# A minibinder against a polyketide cyclase/dehydrase

A methionine on a greasy loop was the landmark of this site on the polyketide cyclase/dehydrase from Turneriella parva. Nearby lay a second hydrophobic patch and the edge of a β-strand. Nothing was tested at the bench: all structures and effects on binding were computed.

Target sequence: MKYCMAALVMLMHCKSIETKIEIEAPPEVVWAEFSDFDKYGEWNPFLRVSGEMKPGSKLAVAFHRSGDDWFKMNPTVLEASNRHLIWRGRLLMPGIFTGEHEFRFEQTEKGQTVFYHNEKFNGLIVPFFPLGDTERKFEAMNAALKKRAEHATRKPK

Starting binder, 93 residues: ELPYELSEDGKSITFYAPDGDENTFTSGPKFDLDLEGVLSPERQAMLDAEVEANLDFFKEYFKENGLPSDDASVKKAIKRIVLVLLKAMLKFN

The predicted pose of the binder on its target:
């Protein structure tokens, strides 16, 4: 099957969510909490994740919507090194909806962390999908990770 | 044929992507697949135009997957599945 590098440009309705938060903990501490997927139920109000954080692997991801309602998908890991995780999820078929979800942890001059939490959305349905509630969910996760990681710094293992 | 499946209790809908991904929305009440009124007439026209603008892409996908790939069949299938997806996504916002 032939691969077409730019074939989807005409379906590219693009939107993005870009959030960040400063965390008073070293990046290695923040990353350790973030990458421990099995513990997400203890702190993360937005995501549940399982699977291998390895490029090409598929993860099982559940996104909280409301109450007991979750949206589940199996995104593919695109990047998983240098405290940087990117996965790509698709709905239905190519061209309908693709999301690239990014988590990036950068060190400040004081040795603490800026956590970038972003997503780029592409596809035919993007103009129909409101993003404001999703941005609030990103920010809720960001705040919860901050709290978790700063507590861990006060009681390092 | 259809890239989605309703659960037996009708409270979950699973969409199947061609690369093996599964996408599941869970609802408290059963999904109602009456697609009338999911979009306003203006937004329905936008969807129709987007499907038309990308028809050759969708036709090639249907052909590669052994589905009816004539214009009418592809337009009908794409519009239907997009409306089902939007109804599932918008129900909880």
């Amino acid at each position: 099957m032939k691969y077409c590098m730019a074939a989807l440009v005409m379906l590219m309705h693009c939107k993005s969510i870009e959030t960040k938060i400063e965390i008073e903990a070293p990046p290695e501490v923040v990353w350790a909490e973030f990458s421990d997927f099995d513990k997400y139920g203890e702190w993360n109000p937005f995501l549940r994740v399982s699977g291998e954080m390895k490029p090409g692997s598929k993860l099982a991801v559940a996104f909280h919507r409301s109450g007991d309602d979750w949206f589940k998908m199996n995104p593919t890991v695109l990047e998983a090194s240098n405290r940087h995780l990117i996965w790509r999820g698709r709905l239905l078929m190519p061209g309908i909806f693709t999301g690239e979800h990014e988590f990036r942890f950068e060190q400040t001059e004081k040795g603490q962390t800026v956590f970038y939490h972003n997503e780029k959305f592409n596809g035919l349905i993007v103009p129909f999908f409101p993003l404001g509630d999703t941005e609030r969910k990103f920010e809720a996760m960001n705040a919860a990770l901050k709290k978790r990681a700063e507590h861990a710094t006060r009681k390092p293992k | 044929e259809l890239p989605y499946e309703l659960s037996e209790d009708g409270k979950s809908i699973t969409f199947y992507a061609p690369d093996g991904d599964e996408n599941t929305f869970t609802s408290g009440p059963k999904f109602d697949l009456d697609l009338e009124g999911v979009l306003s007439p203006e937004r329905q026209a936008m969807l129709d135009a987007e499907v038309e603008a990308n028809l050759d892409f969708f036709k090639e996908y249907f052909k590669e997957n052994g589905l009816p790939s004539d214009d009418a069949s592809v337009k009908k299938a794409i519009k239907r599945i997009v409306l089902v997806l939007l109804k599932a996504m918008l129900k909880f916002n």

The binder met the target's Met93 loop and Phe128 patch mainly with two helices, while its third strand paired with the target's Trp70 and Lys72. Each step edited the current lead, initially this starting design, and was compared with it.

## Step 1: Asn23Arg

Asn23, on the binder's third strand, touched the target's Phe71 and Leu91 and hydrogen-bonded to its Arg90 backbone. Arginine was predicted to leave binding about the same and was not kept. It preserved the hydrogen bond and traded Phe71 for the target's Met73, apparently an even exchange.

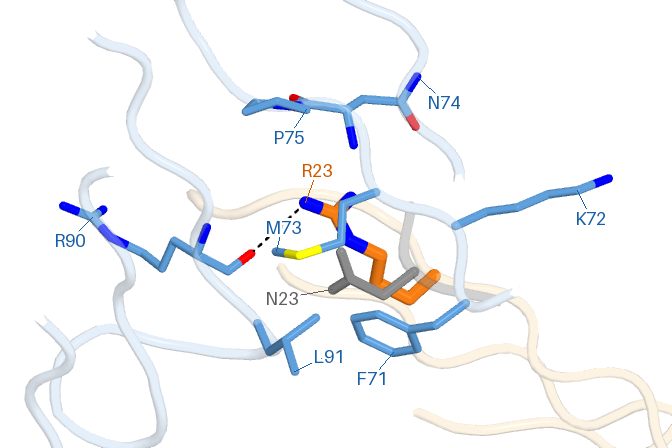
Asn23Arg near the target's Phe71, Met73, Arg90 and Leu91, with the old side chain gray, the new one orange and target residues blue. In every panel, a dashed line is a polar contact in that particular model; some don't hold up in repeat predictions, and the text doesn't count them.

## Step 2: Thr26Asn

The binder's Thr26 made a backbone-to-backbone hydrogen bond with the target's Trp70. Given asparagine there, the variant was expected to roughly equal the current lead, which stayed. Asn26 lost that bond and only grazed the target's Arg65, Asp69 and Trp70, suggesting that this end of the strand pairing could loosen at little cost.

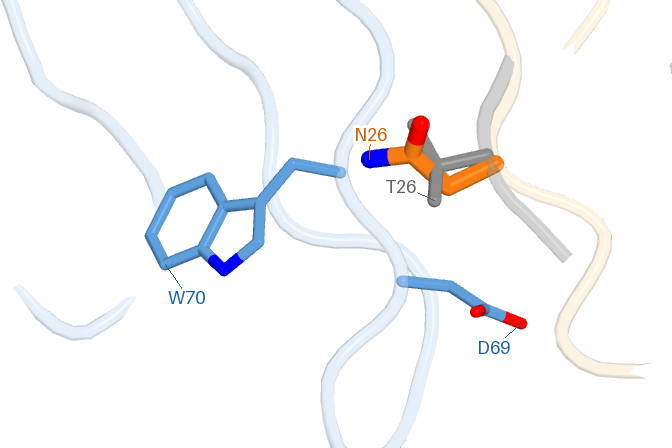
Thr26Asn beside the target's Asp69 and Trp70.

## Step 3: Ile13Leu and Asn23Ser

Ile13, on the binder's second strand, had no lasting target contact, while Asn23 met the target's Phe71, Arg90 and Leu91. Predicted affinity rose, and the pair entered the current lead. Leu13 remained out of contact; Ser23 lay against the target's Phe71 and Met73, without the hydrogen bond to Arg90. The smaller residue may have eased the strands' fit, but neither edit was tested alone.

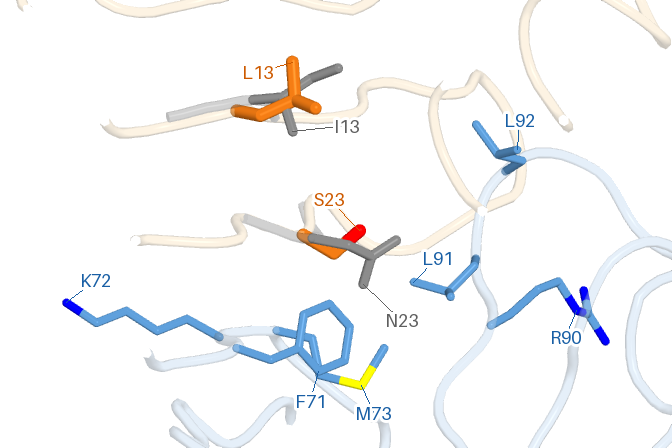
Asn23Ser and Ile13Leu, with the target's Phe71, Met73, Arg90 and Leu91.

## Step 4: Phe25Glu

Phe25, on the binder's third strand, rested against the target's Arg65 and Phe71. Glutamate brought a large predicted loss of affinity and was discarded. Glu25 found no steady partner, even with an arginine at this site. The binder also lost Asp21's salt bridge to target Lys58, Ser23's contact with target Phe71 and Thr24's backbone bond to target Lys72. The ring had probably anchored the whole strand.

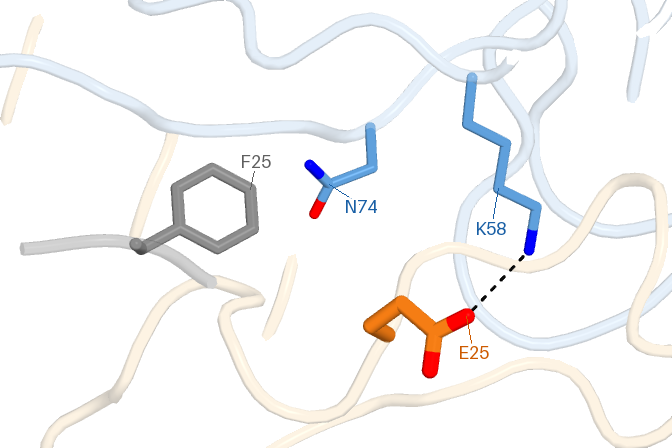
Phe25Glu, with the old binder laid onto the new pose and the target's Lys58 and Asn74 drawn.

## Step 5: Met89Leu

Met89, on the binder's second helix, touched the target's Ile125 and Phe129 and hydrogen-bonded through its backbone to target Arg65. The modeled complex suggested that leucine hardly changed binding, so methionine stayed. Leu89 lost Ile125 but kept the other partners, evidently an adequate hydrophobic substitute.

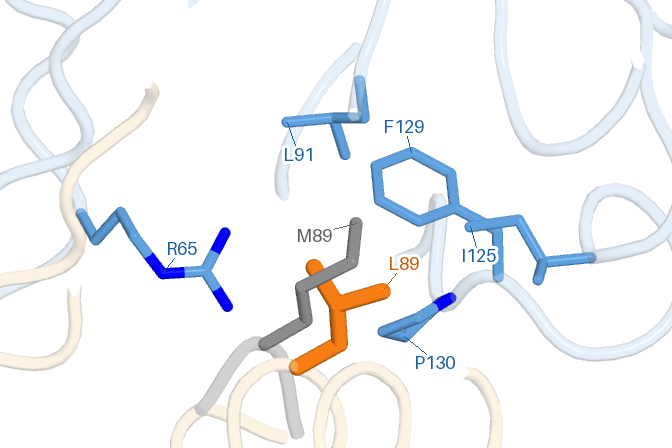
Met89Leu among the target's Arg65, Ile125 and Phe129.

## Step 6: Glu22Met and Phe57Tyr

The binder's Glu22, on the third strand, skimmed target residues Lys72 to Asn74; its Phe57, on the first helix, touched target Pro94. In predicted binding, the pair was neither a gain nor a loss, and it was set aside. Met22 stayed peripheral. Tyr57 reached the target's Met93 and hydrogen-bonded to the Pro94 backbone, but the binder's Ala17, Tyr61 and Phe62 lost contacts with that loop, perhaps canceling any benefit.

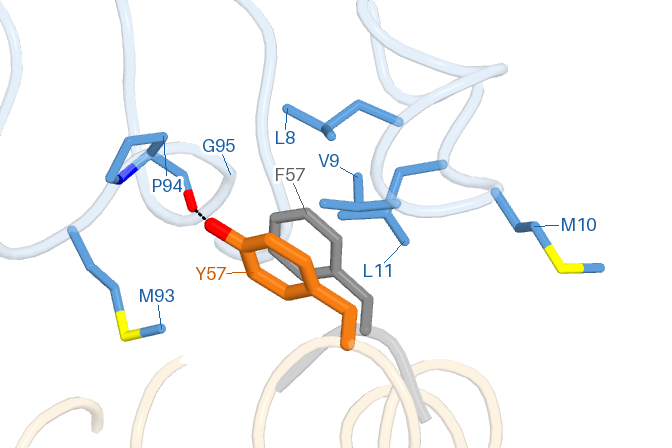
Phe57Tyr beside the target's Met93, Pro94 and Gly95.

## Step 7: Ala17Ile

Ala17, on the binder's second strand, sat against the target's Leu92. Isoleucine was predicted to worsen binding and was dropped. The binder shifted, leaving Ile17 only brushing the target's Leu92 and Met93, while the third strand lost contacts with target Arg65, Phe71 and Lys72. The branched side chain probably needed more room than this spot offered.

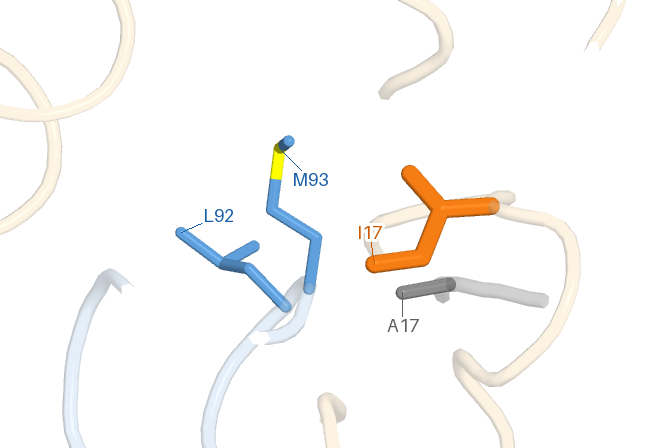
Ala17Ile next to the target's Leu92 and Met93.

## Step 8: Glu50Asp

Glu50, on the binder's first helix, lay against the target's His13 and Leu124 and hydrogen-bonded to the histidine. With aspartate, the variant was expected to match the current lead, and glutamate was retained. Asp50 packed less against His13 but kept the hydrogen bond and the Leu124 contact, so the shorter acid apparently reached far enough.

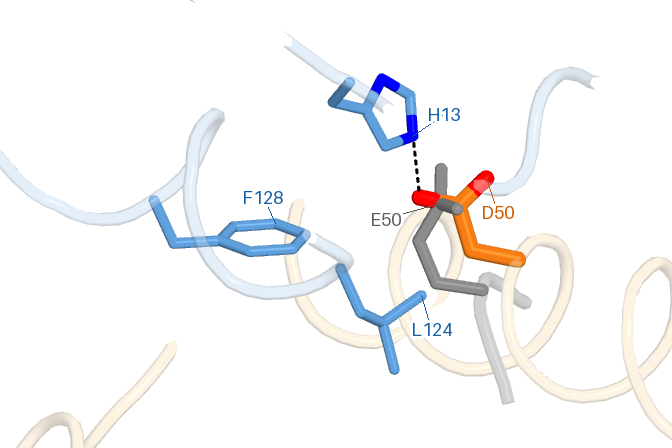
Glu50Asp with the target's His13, Leu124 and Phe128.

## Step 9: Arg43Glu and Lys91Ile

Arg43, on the binder's first helix, touched target Phe128 and hydrogen-bonded to the target's Pro127 backbone. Lys91, on the second helix, hydrogen-bonded to target Ser66. Predicted affinity stayed flat, and the pair was not adopted. Both hydrogen bonds vanished, although Glu43 still met Phe128. Such bonds may have been worth little because water could replace them.

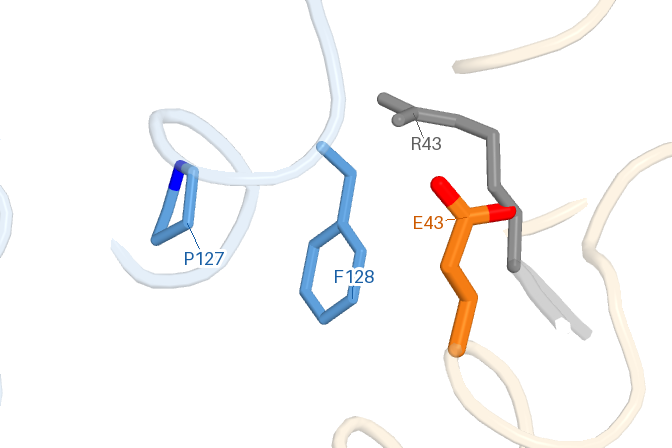
Arg43Glu beside the target's Pro127 and Phe128.

## Step 10: Thr26Arg and Leu47Ile

The binder's Thr26 hydrogen-bonded to the target's Trp70 backbone, and its Leu47, on the first helix, touched target Phe128. The variant showed a large predicted loss and was rejected. Arg26 kept the main-chain pairing but lost threonine's additional hydrogen bond. Ile47 still touched Phe128, though the binder's Leu39 no longer did. Charge repulsion from the target's Lys72 or a β-branched residue in the helix could have contributed, but the contacts did not explain so large a fall.

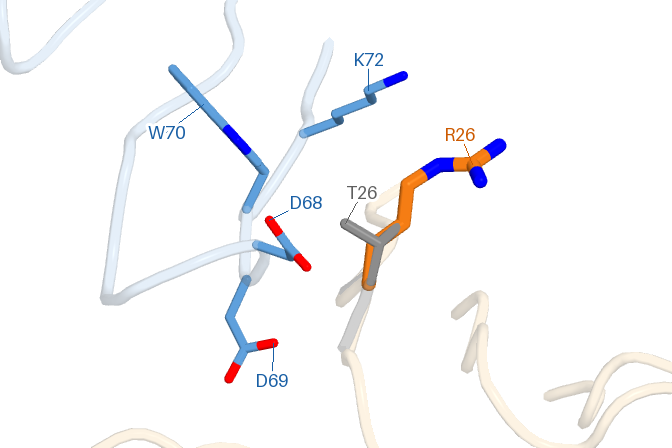
Thr26Arg near the target's Asp69, Trp70 and Lys72.

## Step 11: Phe25His and Leu85Glu

The binder's Phe25 met the target's Arg65 and Phe71, while Leu85, on its second helix, nestled against target Leu91 and Ile125. Modeling suggested much looser binding, and neither edit was kept. The binder could no longer be placed reliably, so no new contacts could be read. Burying a carboxylate among hydrophobic groups was a plausible cause, as was losing the phenylalanine; the two could not be separated.

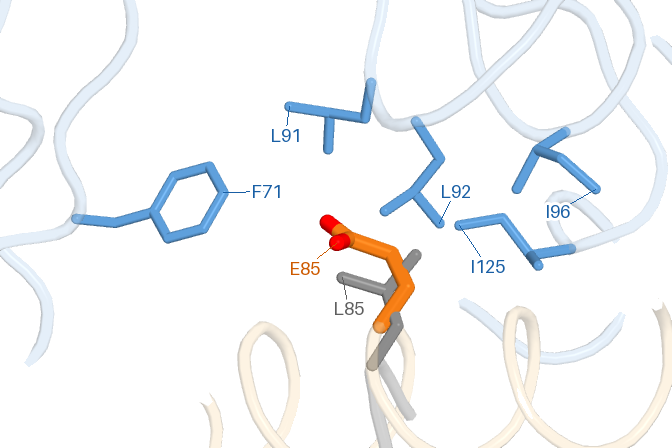
Leu85Glu among the target's Phe71, Leu91, Leu92, Ile96 and Ile125.

## Step 12: Leu39Phe and Phe62Leu

Leu39, in a binder loop, touched target Phe128, and Phe62, on the first helix, touched target Met93. For predicted binding, the pair fell behind the current lead, which stood. Phe39 kept its partner, but Leu62 lost Met93, and the binder's Thr26 lost its additional bond to target Trp70. Thinner cover over the methionine or crowding at position 39 might have been responsible.

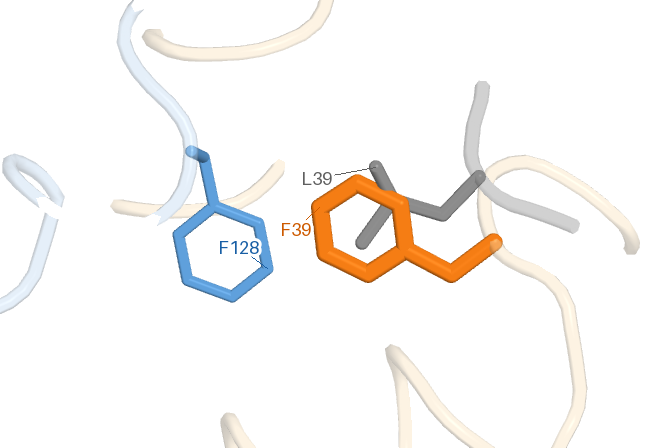
Leu39Phe beside the target's Phe128.

## Step 13: Ile78Lys

Ile78, on the binder's second helix, pressed against the target's Met93. Lysine was predicted to worsen binding greatly and was discarded. No trustworthy arrangement of the complex emerged. A charge was probably too costly to bury against the methionine, and it may also have disturbed the packing of the binder's helices.

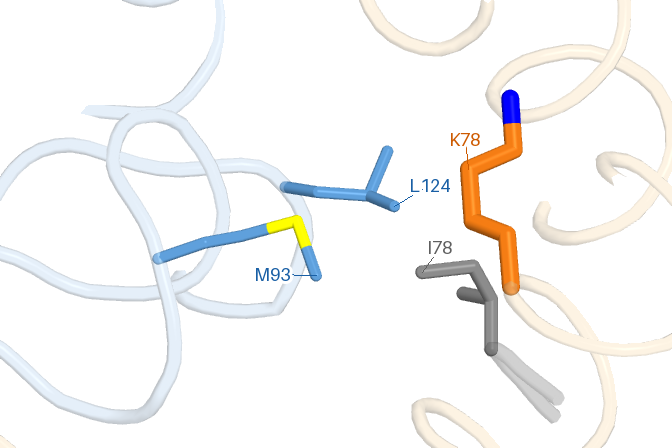
Ile78Lys with the target's Met93 and Leu124.

## Step 14: Tyr16Ile and Arg43Glu

Tyr16, on the binder's second strand, had no persistent target contact; Arg43 met the target's Pro127 backbone and Phe128. Given both edits, the variant was expected to surpass the current lead, and it took over. Ile16 grazed target Leu92, while Glu43 kept Phe128 and gave up the hydrogen bond. These small changes did not explain the gain, and neither edit could be credited alone.

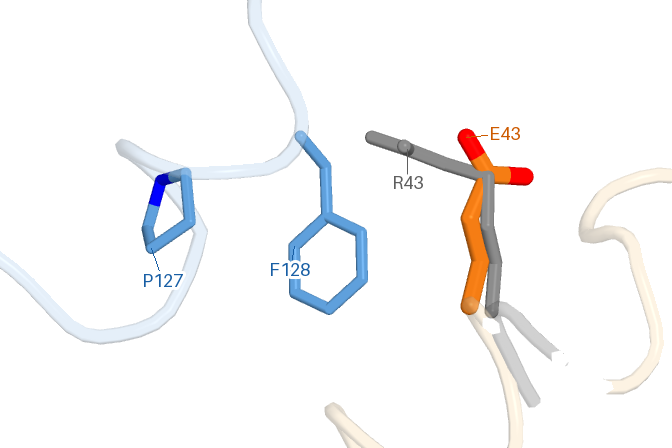
Arg43Glu next to the target's Pro127 and Phe128.

## Step 15: Pro3Phe

Pro3, in a loop at the binder's amino terminus, made no steady contact with the target. With phenylalanine, predicted affinity went up, and the edit joined the current lead. Phe3 reached the target's Met93, although the binder's Ala88 lost a backbone hydrogen bond to target Arg65. Aromatic rings pack well against methionine's polarizable sulfur, and the added cover probably accounted for the gain.

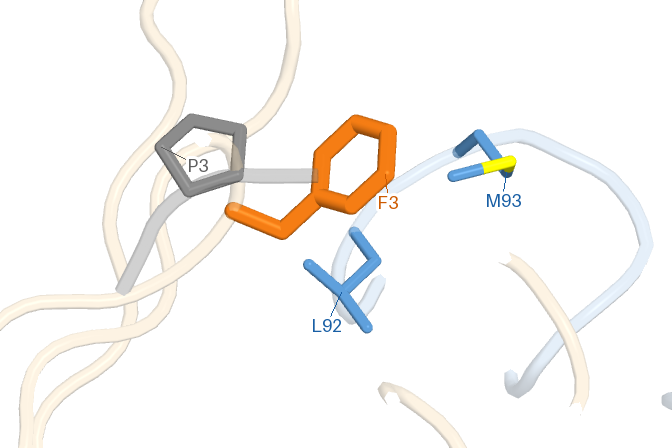
Pro3Phe beside the target's Leu92 and Met93.

## Step 16: Thr26Ile and Met46Lys

The binder's Thr26 bonded to the target's Trp70 backbone, and Met46, on the first helix, touched target Phe128. The variant reached predicted parity and was not carried forward. Ile26 kept the strand pairing and exchanged the additional hydrogen bond for packing against target Trp70 and Lys72. Lys46 still met Phe128, presumably through its hydrocarbon stem, with the charge left in water.

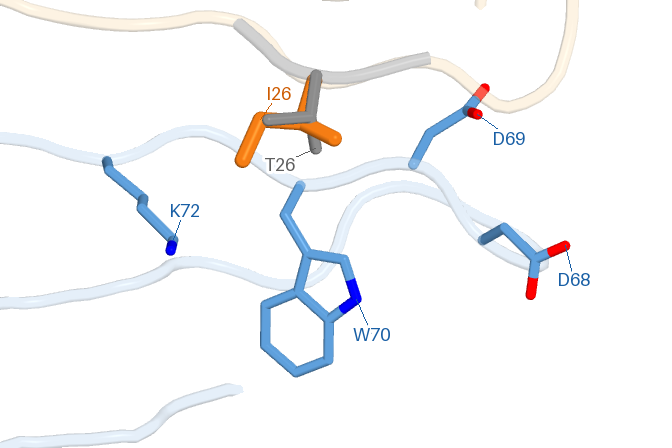
Thr26Ile near the target's Asp69, Trp70 and Lys72.

## Step 17: Ile16Tyr and Lys63Arg

The binder's Ile16 lightly touched target Leu92, and Lys63, on the first helix, had no steady target partner. The model suggested essentially unchanged binding, and the current lead remained. Tyr16 likewise grazed Leu92, and Arg63 stayed out of contact. Restoring tyrosine at no evident cost cast doubt on isoleucine's importance in step 14, although the accompanying edits prevented a clean comparison.

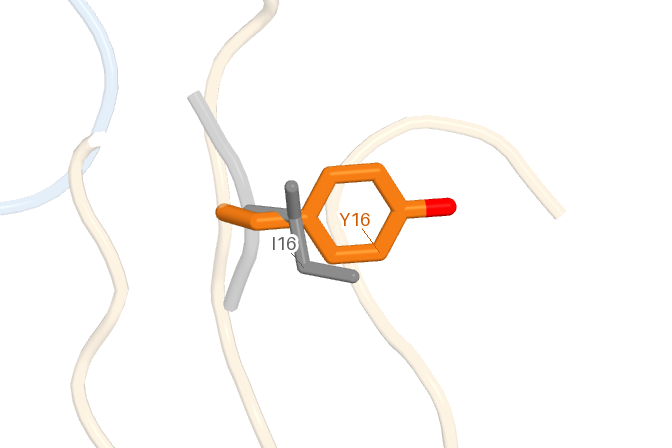
Ile16Tyr, with no target residue close enough to be drawn.

## The resulting design

The best design came from step 15 and carried Pro3Phe, Ile13Leu, Tyr16Ile, Asn23Ser and Arg43Glu. It was predicted to bind far better than the starting design, with a confidently modeled interface.

Final sequence: ELFYELSEDGKSLTFIAPDGDESTFTSGPKFDLDLEGVLSPEEQAMLDAEVEANLDFFKEYFKENGLPSDDASVKKAIKRIVLVLLKAMLKFN

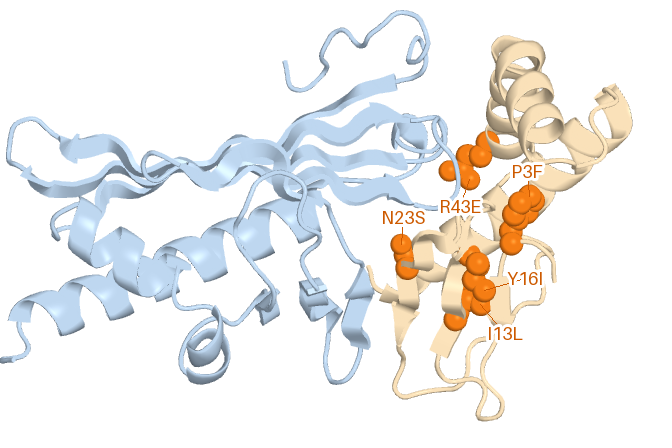
The final complex, with the target pale blue, the binder pale orange and side chains that differ from the start as orange spheres.

## What this target wanted

The predictions favored hydrophobic cover around the target's Met93, supplied by the binder's Phe3, Phe58, Tyr61, Phe62 and Ile78. They also favored an aromatic ring at binder position 25, against target Arg65 and Phe71, and a small residue at position 17, beside target Leu92. Nonpolar residues at binder positions 82, 85, 86 and 89 covered the target's Ile125 and its neighbors, though only 85 and 89 were varied, and 85 never alone.

The margins appeared more forgiving. Binder positions 43 and 46 accepted charged side chains beside target Phe128, position 50 took either acid beside target His13, and position 23 accommodated both small and long polar residues. Several peripheral hydrogen bonds were lost with no predicted penalty.

The predictions argued chiefly against charge at binder positions 25 and 78, and probably 85, and against extra bulk at 17. The pairs Thr26Arg with Leu47Ile and Leu39Phe with Phe62Leu were also disfavored, although the responsible edit in each remained unknown.